Student: The target is a YlxR domain-containing protein from Micrococcales: MSEAAPAGPVRMCVGCRGRDARSTLLRVVVIAREGSPSLVIDRARCLPGRGAWVHARVECVDLAVRRKAFGRALRATIGLDPAEVREQIVKLAVQEQLDTGAEGVGR

The starting antibody Fv is: VH: QVQLKESGPDLVQPSQTLSLTCTVSGFSLTSYTVHWVRQPPGKGLEWVGTLWSEGNTRYNSALKSRLSISRDTSKNQVFLKLSSLETEDTAMYYCTRVPSDDDDDTYFDYWGQGTSVTVSS VL: DIQMTQTTSSLSASLGDRVTFSCRASQDIFKELNWYQQKPDGTVKLLIFYTSNLYSGVPSRFSGSGSGTDYSLTIANLEQEDFATYFCQQDMDYPFTFGSGTKLEIK

The predicted pose of the binder on its target:
């Protein structure tokens, strides 16, 4: 009789509520920037504090915004602006398309 | 056994400050979020405010200028202070718990029995 | 603020009946809708969370459904202990808000 292997860390996307391996999700945190809270992507997963997790897809970020999920997940006391996080995800999606397309120098 | 119990004065005068205590058992205030909810006579429930397990708070904006929620984790107590009382603050006051600190959902799985407060001259 | 509307203030029913309670939100709440039972002595208990998840210990004769702005609670095979007031509550955005309640009375 085999024991179930430990699963790797799983998190829920705050946009779609889908559960995925933590390695496939982006961590979003609040930082103080010029005295104001800002939402940022924590790509290195090294920033302190509570994190929220989201798929690197514009649809999931937009759904999280409509659901007002960032503020709840991060326990914010004031409103948070998701624009920078959305912009970064758009850039990641564009870069991914270029990296897999035939237009690059490499294969 | 998870329990929450509200206590405080049952009759207070307008302009005074209401002070309520919620005493909890069966869980740690540093691991679970607690809320205050009230119900005016013959009316629906109204969320008053949140005390998260980290100690941060969030208040209903209608009450924010008069409201303070705090805790003493060593005594397992959560406090509600509502200043400048009005007769409209007459209500049954409940403290409640959220079942998981890991989710962003806010559904109240345990409720105190409630404490009745009348604001009257 | 998100308004929660329970237009029916009271319902009358007999033991063994099936009843359905309705709740409408003023905007899409993405299934972030919970149901509570309040007894005449003021005791409040959670029944359903996230539209359709039955809370532990709640009898299976209770069920919930809905999406968007329209949500329902159904009790099949009514029993004596079910005669109480039922509230919906949204947890999508602050302030969290409740419906005004529907009282279930014995016919």
């Amino acid at each position: 009789m085999s024991e179930a292997a430990p699963a790797g860390p799983v998190r829920m996307c705050v946009g779609c509520r889908g559960r995925d391996a933590r390695s496939t999700l982006l961590r979003v945190v609040v930082i103080a920037r010029e005295g104001s809270p800002s939402l940022v992507i924590d790509r290195a997963r090294c920033l302190p504090g509570r994190g929220a997790w989201v798929h690197a897809r514009v649809e999931c970020v937009d759904l999280a915004v409509r659901r007002k999920a960032f503020g709840r997940a991060l326990r914010a006391t004031i409103g948070l602006d998701p624009a920078e996080v959305r912009e970064q995800i758009v850039k990641l999606a564009v870069q991914e398309q270029l990296d897999t397309g035939a237009e690059g120098v490499g294969r | 056994q998870v329990q929450l119990k509200e206590s405080g004065p049952d009759l207070v005068q307008p302009s005074q400050t209401l002070s309520l205590t919620c005493t909890v058992s069966g869980f740690s205030l540093t691991s679970y979020t607690v809320h205050w909810v009230r119900q005016p006579p013959g009316k629906g429930l109204e969320w008053v405010g949140t005390l998260w397990s980290e100690g941060n708070t969030r208040y209903n904006s209608a009450l924010k200028s008069r409201l303070s929620i705090s805790r003493d984790t060593s005594k397992n107590q959560v406090f509600l202070k509502l200043s400048s009382l009005e007769t409209e603050d007459t209500a049954m006051y409940y403290c409640t718990r959220v079942p998981s600190d890991d989710d962003d959902d806010t559904y109240f799985d345990y409720w105190g029995q409630g404490t009745s407060v009348t604001v009257s001259s | 603020d998100i308004q929660m509307t329970q237009t029916t203030s009271s319902l009358s029913a007999s033991l063994g009946d099936r009843v359905t309670f309705s709740c409408r939100a003023s905007q899409d709440i993405f299934k972030e809708l919970n149901w509570y039972q309040q007894k005449p002595d003021g005791t409040v208990k959670l029944l359903i969370f996230y539209t359709s998840n039955l809370y532990s210990g709640v009898p299976s004769r209770f069920s919930g459904s809905g999406s968007g702005t329209d949500y329902s609670l159904t009790i099949a095979n009514l029993e004596q202990e079910d005669f109480a007031t039922y509230f919906c509550q949204q947890d999508m955005d602050y302030p969290f808000t409740f419906g005004s309640g529907t009282k279930l009375e014995i016919k």

Tutor: All structures and binding effects here are computed predictions, best read as reasonable guesses rather than measurements.

Student: Numbering each chain sequentially, is the variant with glutamine in place of heavy-chain Trp52 worth pursuing?

Tutor: Trp52 rests against target Arg75, and the variant is predicted to bind far worse. No reliable pose emerges, so the ring's importance is only an inference.

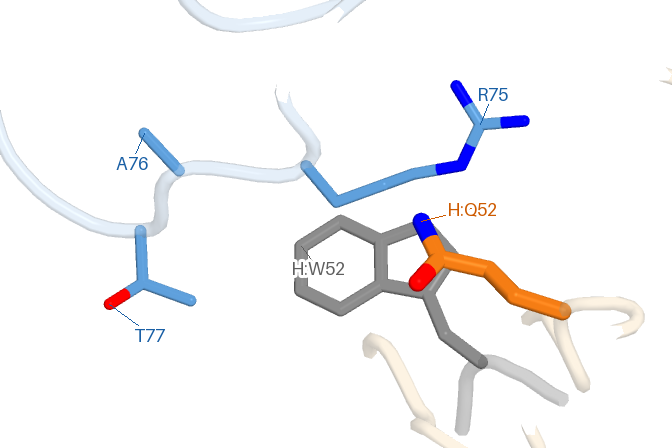
Glutamine (orange) in place of heavy-chain Trp52 (gray), with target Arg75, Ala76 and Thr77 (blue). Throughout, dashed lines are the polar contacts of just the one model drawn; only those that persist from model to model count as bonds in the text.

Student: Do proline in place of heavy-chain Thr57, glycine in place of heavy-chain Asp102 and phenylalanine in place of light-chain Tyr50 make a stronger partner?

Tutor: The first two originals graze target Thr77 and Arg50 respectively; Tyr50 lies against target Arg17. The prediction is a weaker partner. Phenylalanine keeps its contact, while proline and glycine hold none and may disturb their loops.

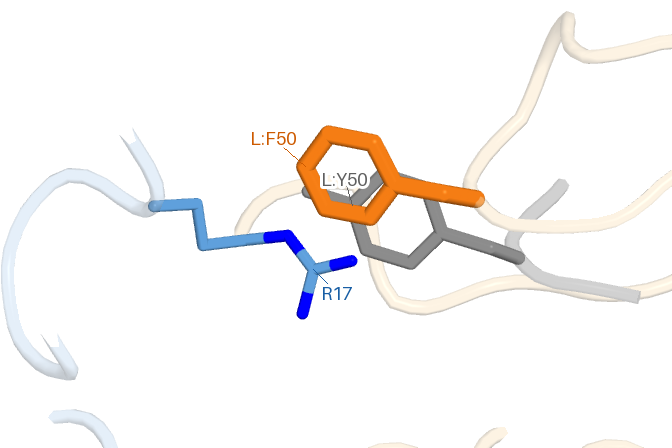
Phenylalanine in place of light-chain Tyr50, with target Arg17.

Student: Tell me what tyrosine in place of light-chain Asp91 does to affinity.

Tutor: Asp91 only brushes target Arg72. The edit raises predicted affinity, making this the current lead. Tyrosine also just brushes Arg72, so the benefit may be indirect: heavy-chain Asn56 and Arg58 gain contacts with target Arg75 and Thr77, although heavy-chain Asp104 loses a salt bridge.

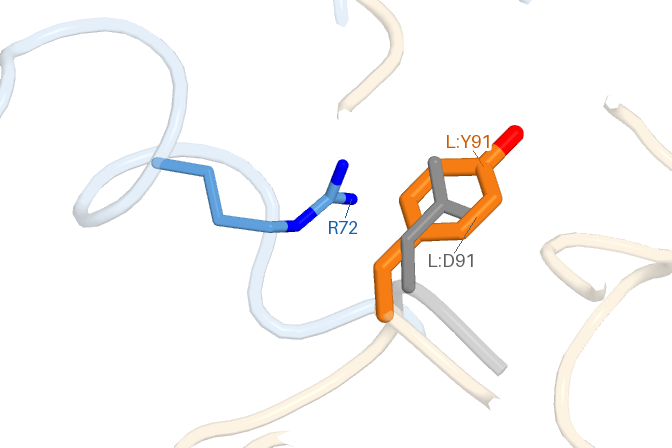
Tyrosine in place of light-chain Asp91, with target Arg72.

Student: Is it worth pursuing asparagine in place of heavy-chain Val98, tyrosine in place of heavy-chain Asp105 and glutamate in place of light-chain Tyr91?

Tutor: Val98 has no stable contact, Asp105 pairs with target Arg17, and Tyr91 skims target Arg72. Modelled binding is worse than the current lead's. Tyr105 packs against and hydrogen-bonds Arg17, while the other two add nothing direct; no single culprit is established.

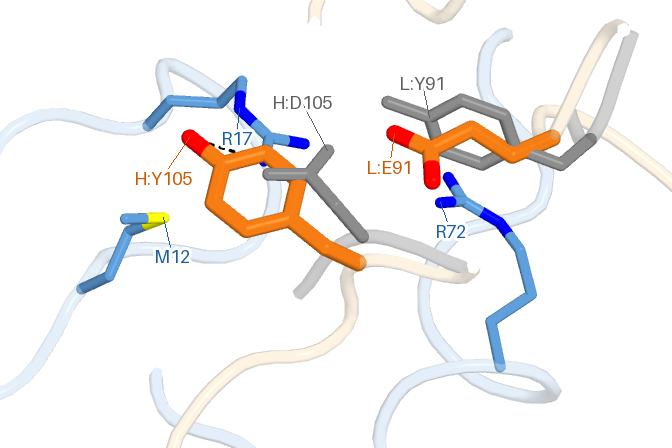
Tyrosine in place of heavy-chain Asp105 and glutamate in place of light-chain Tyr91, with target Met12, Arg17 and Arg72.

Student: Would tyrosine in place of heavy-chain Trp52, leucine in place of heavy-chain Asp103 and arginine in place of light-chain Tyr50 give a stronger partner?

Tutor: Trp52 covers target Arg75 and Ala76, Asp103 has no lasting contact, and Tyr50 hydrogen-bonds target Arg17. A weaker partner is expected. The smaller ring at 52 loses Ala76, and the new arginine sits beside Arg17, probably repelling it.

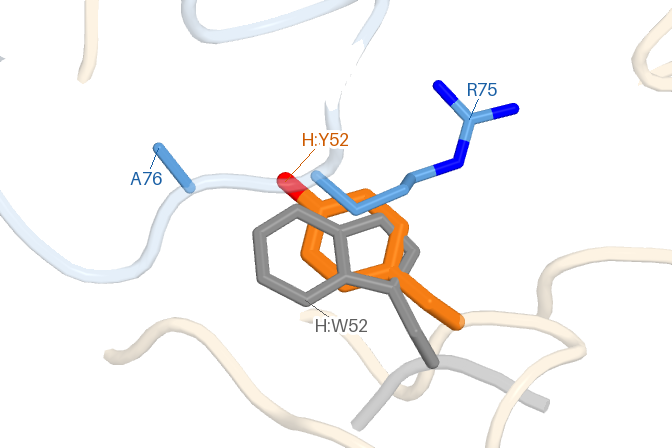
Tyrosine in place of heavy-chain Trp52, with target Arg75 and Ala76.

Student: What does glutamate in place of light-chain Tyr91 do alone?

Tutor: Tyr91 lightly touches target Arg72, and replacing it lowers computed affinity. Glutamate gains a backbone hydrogen bond to Arg72, but light-chain Tyr50 loses its bond to target Arg17. Position 91 seems to prefer a ring to either acid, despite the nearby positive charge.

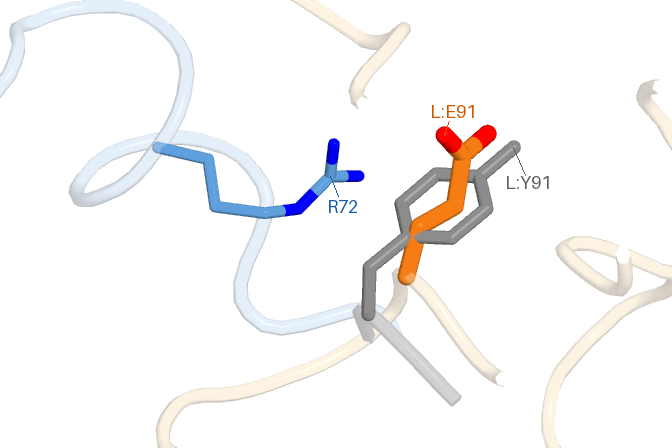
Glutamate in place of light-chain Tyr91, with target Arg72.

Student: Is a variant with glutamate in place of heavy-chain Val98, aspartate in place of light-chain Glu32 and threonine in place of light-chain Met92 worth pursuing?

Tutor: Val98 holds no contact, while Glu32 and Met92 both engage target Arg67 and Arg72. Yes, it is predicted to bind better, and all three edits enter the current lead. The contacts stay the same and don't explain the gain.

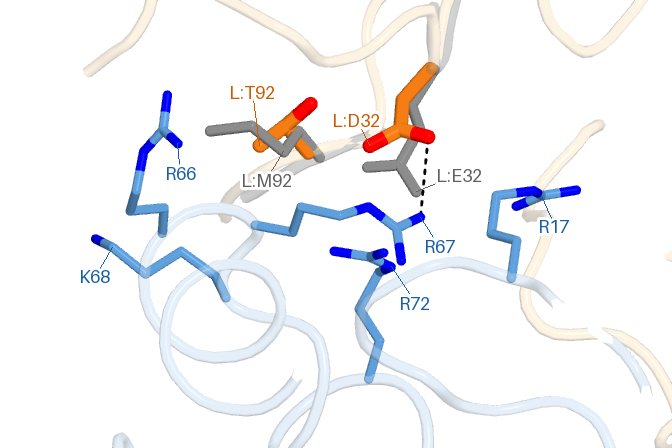
Threonine in place of light-chain Met92 and aspartate in place of light-chain Glu32, with target Arg67 and Arg72.

Student: On the light chain, do glutamate in place of Asp32, aspartate in place of Tyr91 and phenylalanine in place of Thr92 make a stronger partner?

Tutor: All three existing residues contact target Arg72; Asp32 and Thr92 also reach target Arg67. The prediction is a far weaker partner, with no trustworthy pose. Losing Tyr91 plausibly contributes, and phenylalanine may crowd the site.

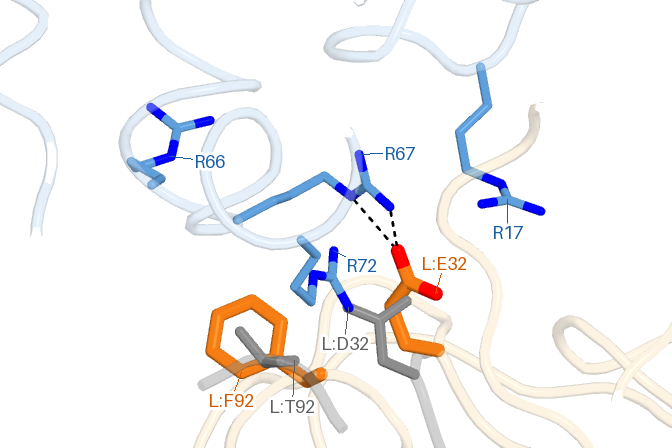
Phenylalanine in place of light-chain Thr92 and glutamate in place of light-chain Asp32, with target Arg67 and Arg72.

Student: Tell me how threonine in place of heavy-chain Arg58 affects affinity.

Tutor: Arg58 hydrogen-bonds the target's Ala76 backbone and lies along its Thr77 and Ile78. Predicted affinity falls. Threonine reaches only Thr77, and neighbouring binder residues lose contacts too, suggesting that the long arginine steadies this patch.

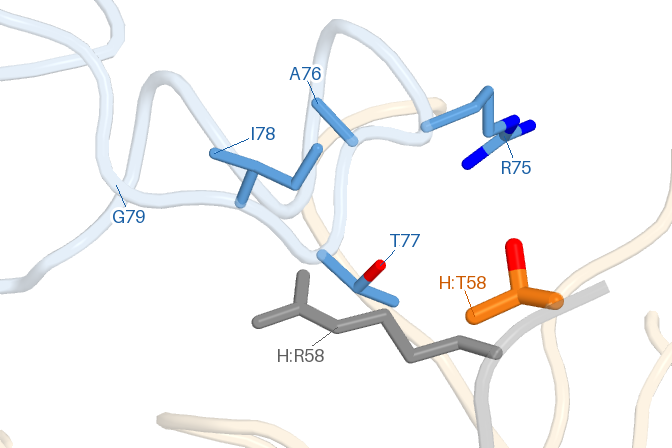
Threonine in place of heavy-chain Arg58, with target Arg75 through Gly79.

Student: Are glutamate in place of heavy-chain Asp101, proline in place of heavy-chain Asp104 and histidine in place of light-chain Tyr94 worth pursuing together?

Tutor: Asp101 engages target Arg50 and Arg75, Asp104 grazes target Met12 and nearby residues, and Tyr94 leans on target Arg72. No, modelled binding is worse. Glu101 pairs with Arg50 and Arg75, and proline meets Met12, but histidine loses Arg72, which may outweigh those gains.

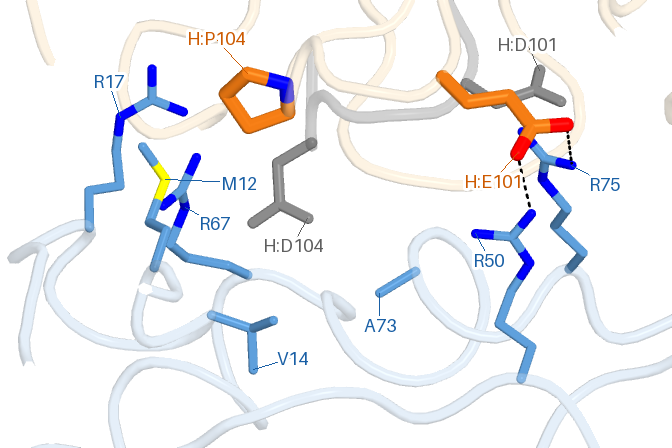
Proline in place of heavy-chain Asp104 and glutamate in place of heavy-chain Asp101, with target Met12, Arg50 and Arg75.

Student: Do lysine in place of heavy-chain Glu54, glutamate in place of heavy-chain Arg58 and leucine in place of light-chain Phe96 give a stronger partner?

Tutor: Glu54 pairs with target Arg50 and Arg75, Arg58 follows target Ala76 to Ile78, and Phe96 brushes target Arg72. A far weaker partner is expected. Glu58 holds Ile78, leucine loses touch, and lysine forfeits the salt bridges, probably clashing electrostatically with the arginines.

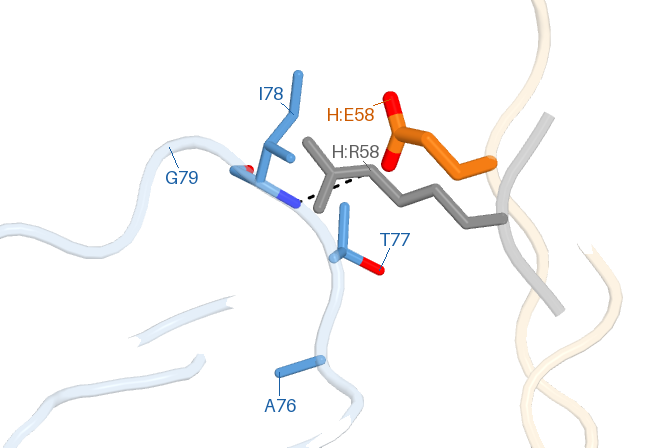
Glutamate in place of heavy-chain Arg58, with target Ala76 through Gly79.

Student: What does glutamine in place of heavy-chain Trp52 do to the current lead's affinity?

Tutor: The ring sits against target Arg75 and Ala76, and removing it lowers predicted affinity sharply. Glutamine touches Arg75 and bonds to its backbone, but heavy-chain Ser53, Glu54 and Asn56 lose their bonds to that residue. Tryptophan's broad face probably positions Arg75 for them.

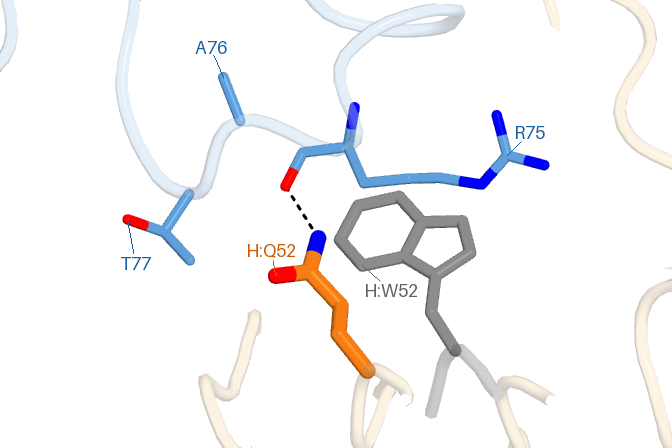
Glutamine in place of heavy-chain Trp52, with target Arg75, Ala76 and Thr77.

Student: Is glutamate in place of heavy-chain Ser53 worth pursuing?

Tutor: Ser53 hydrogen-bonds target Arg75. Computed binding is about unchanged, so the current lead stays. Glu53 forms salt bridges with target Arg50 and Arg75, but heavy-chain Glu54 loses its bridge to Arg75, apparently an even trade.

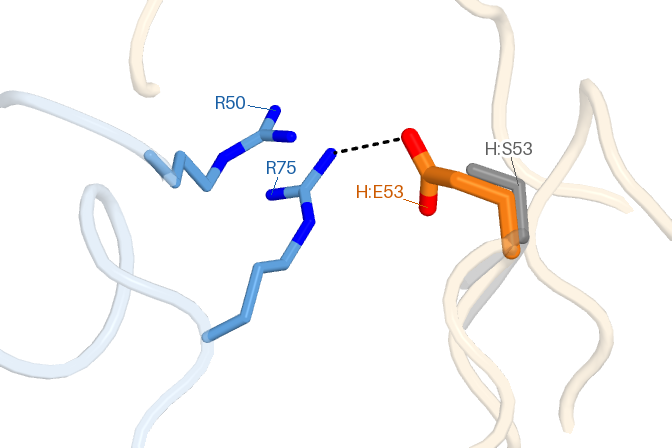
Glutamate in place of heavy-chain Ser53, with target Arg50 and Arg75.

Student: Would glutamine in place of heavy-chain Asp105, aspartate in place of light-chain Tyr50 and phenylalanine in place of light-chain Asp93 make a stronger partner?

Tutor: Asp105 and Tyr50 hold target Arg17; Asp93 pairs with target Lys68. The prediction is an equivalent partner, which isn't kept. Arg17 is largely released, but glutamine packs against target Met12 and phenylalanine against Lys68, perhaps offsetting the lost salt bridges.

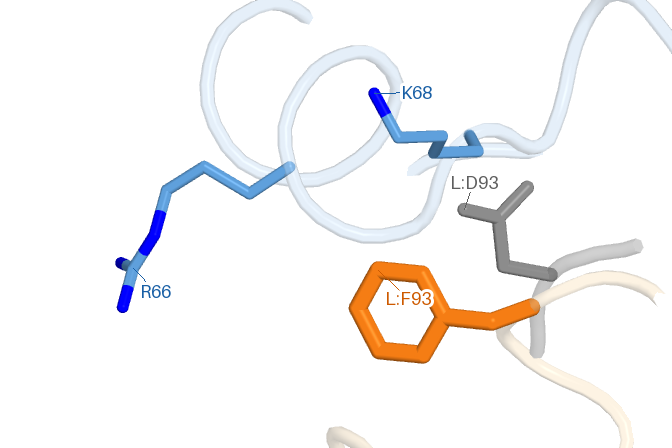
Phenylalanine in place of light-chain Asp93, with target Arg66 and Lys68.

Student: Tell me what glutamate in place of heavy-chain Ser53, tyrosine in place of heavy-chain Asp105 and glutamate in place of light-chain Asp32 do to affinity.

Tutor: Ser53 bonds to target Arg75, Asp105 to target Arg17, and Asp32 to target Arg67 and Arg72. Predicted affinity rises, and this becomes the current lead. Glu53 bridges target Arg50 and Arg75, Glu32 keeps its pairings, and Tyr105 packs against and hydrogen-bonds Arg17. Since Glu53 alone is neutral, the other edits or the combination probably matter.

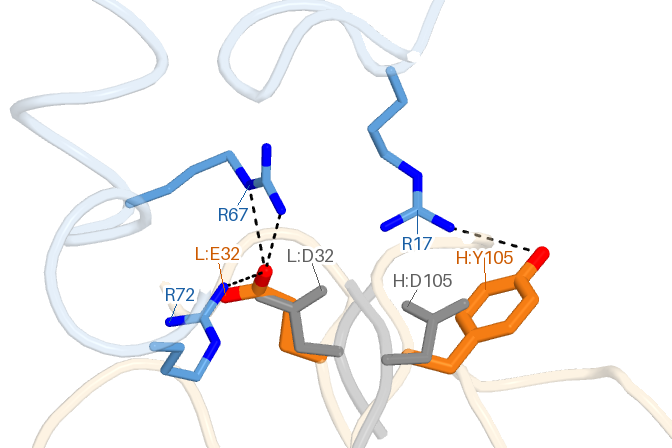
Glutamate in place of light-chain Asp32 and tyrosine in place of heavy-chain Asp105, with target Arg17, Arg67 and Arg72.

Student: Is glutamate in place of light-chain Asp93 worth pursuing?

Tutor: Asp93 forms a salt bridge with target Lys68. Predicted binding is essentially unchanged, so the edit isn't kept. Glutamate makes the same bridge; the flexible lysine presumably accommodates either length.

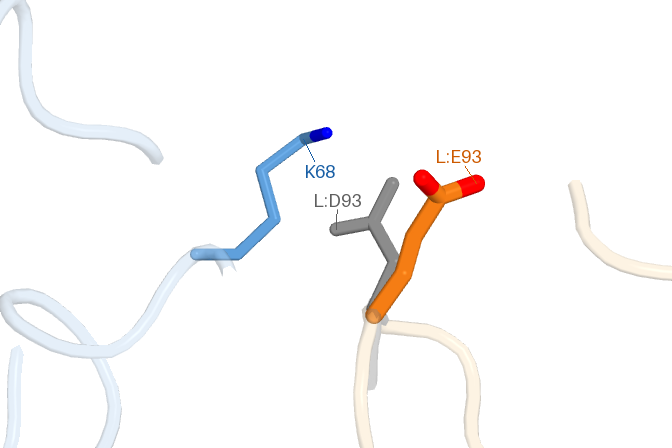
Glutamate in place of light-chain Asp93, with target Lys68.

Student: Which design is best overall?

Tutor: The current lead, predicted to bind far better than the start. It carries heavy-chain Glu53, Glu98 and Tyr105 with light-chain Tyr91 and Thr92: VH: QVQLKESGPDLVQPSQTLSLTCTVSGFSLTSYTVHWVRQPPGKGLEWVGTLWEEGNTRYNSALKSRLSISRDTSKNQVFLKLSSLETEDTAMYYCTREPSDDDDYTYFDYWGQGTSVTVSS VL: DIQMTQTTSSLSASLGDRVTFSCRASQDIFKELNWYQQKPDGTVKLLIFYTSNLYSGVPSRFSGSGSGTDYSLTIANLEQEDFATYFCQQYTDYPFTFGSGTKLEIK

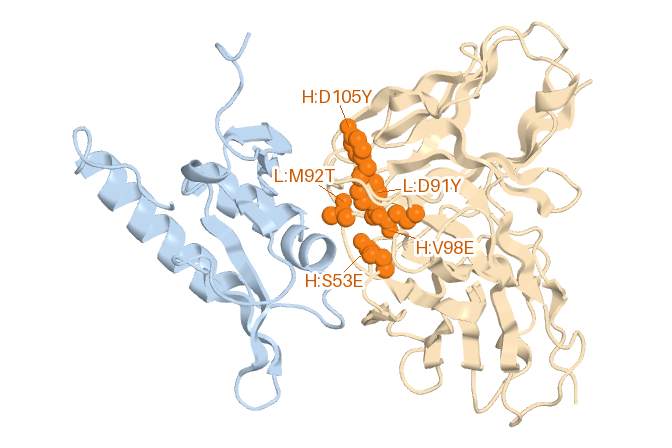
The final complex, with the target pale blue, the binder pale orange and side chains differing from the start as orange spheres.

Student: What does this target want from a binder?

Tutor: The predictions favor acids and aromatic rings around its arginines: acids complement the charge, while rings offer flat packing surfaces. On the heavy chain, they favor Trp52 against target Arg75, acidic residues at 53 and 54 near target Arg50, and the long Arg58 along target Ala76 to Ile78. Heavy-chain Asp104 and Tyr105 join light-chain Tyr50 around target Arg17.

On the light chain, they favor an acid at 32 for target Arg67 and Arg72, with Tyr91 and Tyr94 against the latter. Either acid suits light-chain position 93.

They disfavor shrinking heavy-chain Trp52 or Arg58 and putting an acid at light-chain 91. Positive charges at heavy-chain 54 or light-chain 50 also look unfavorable, though that evidence comes only from combined edits.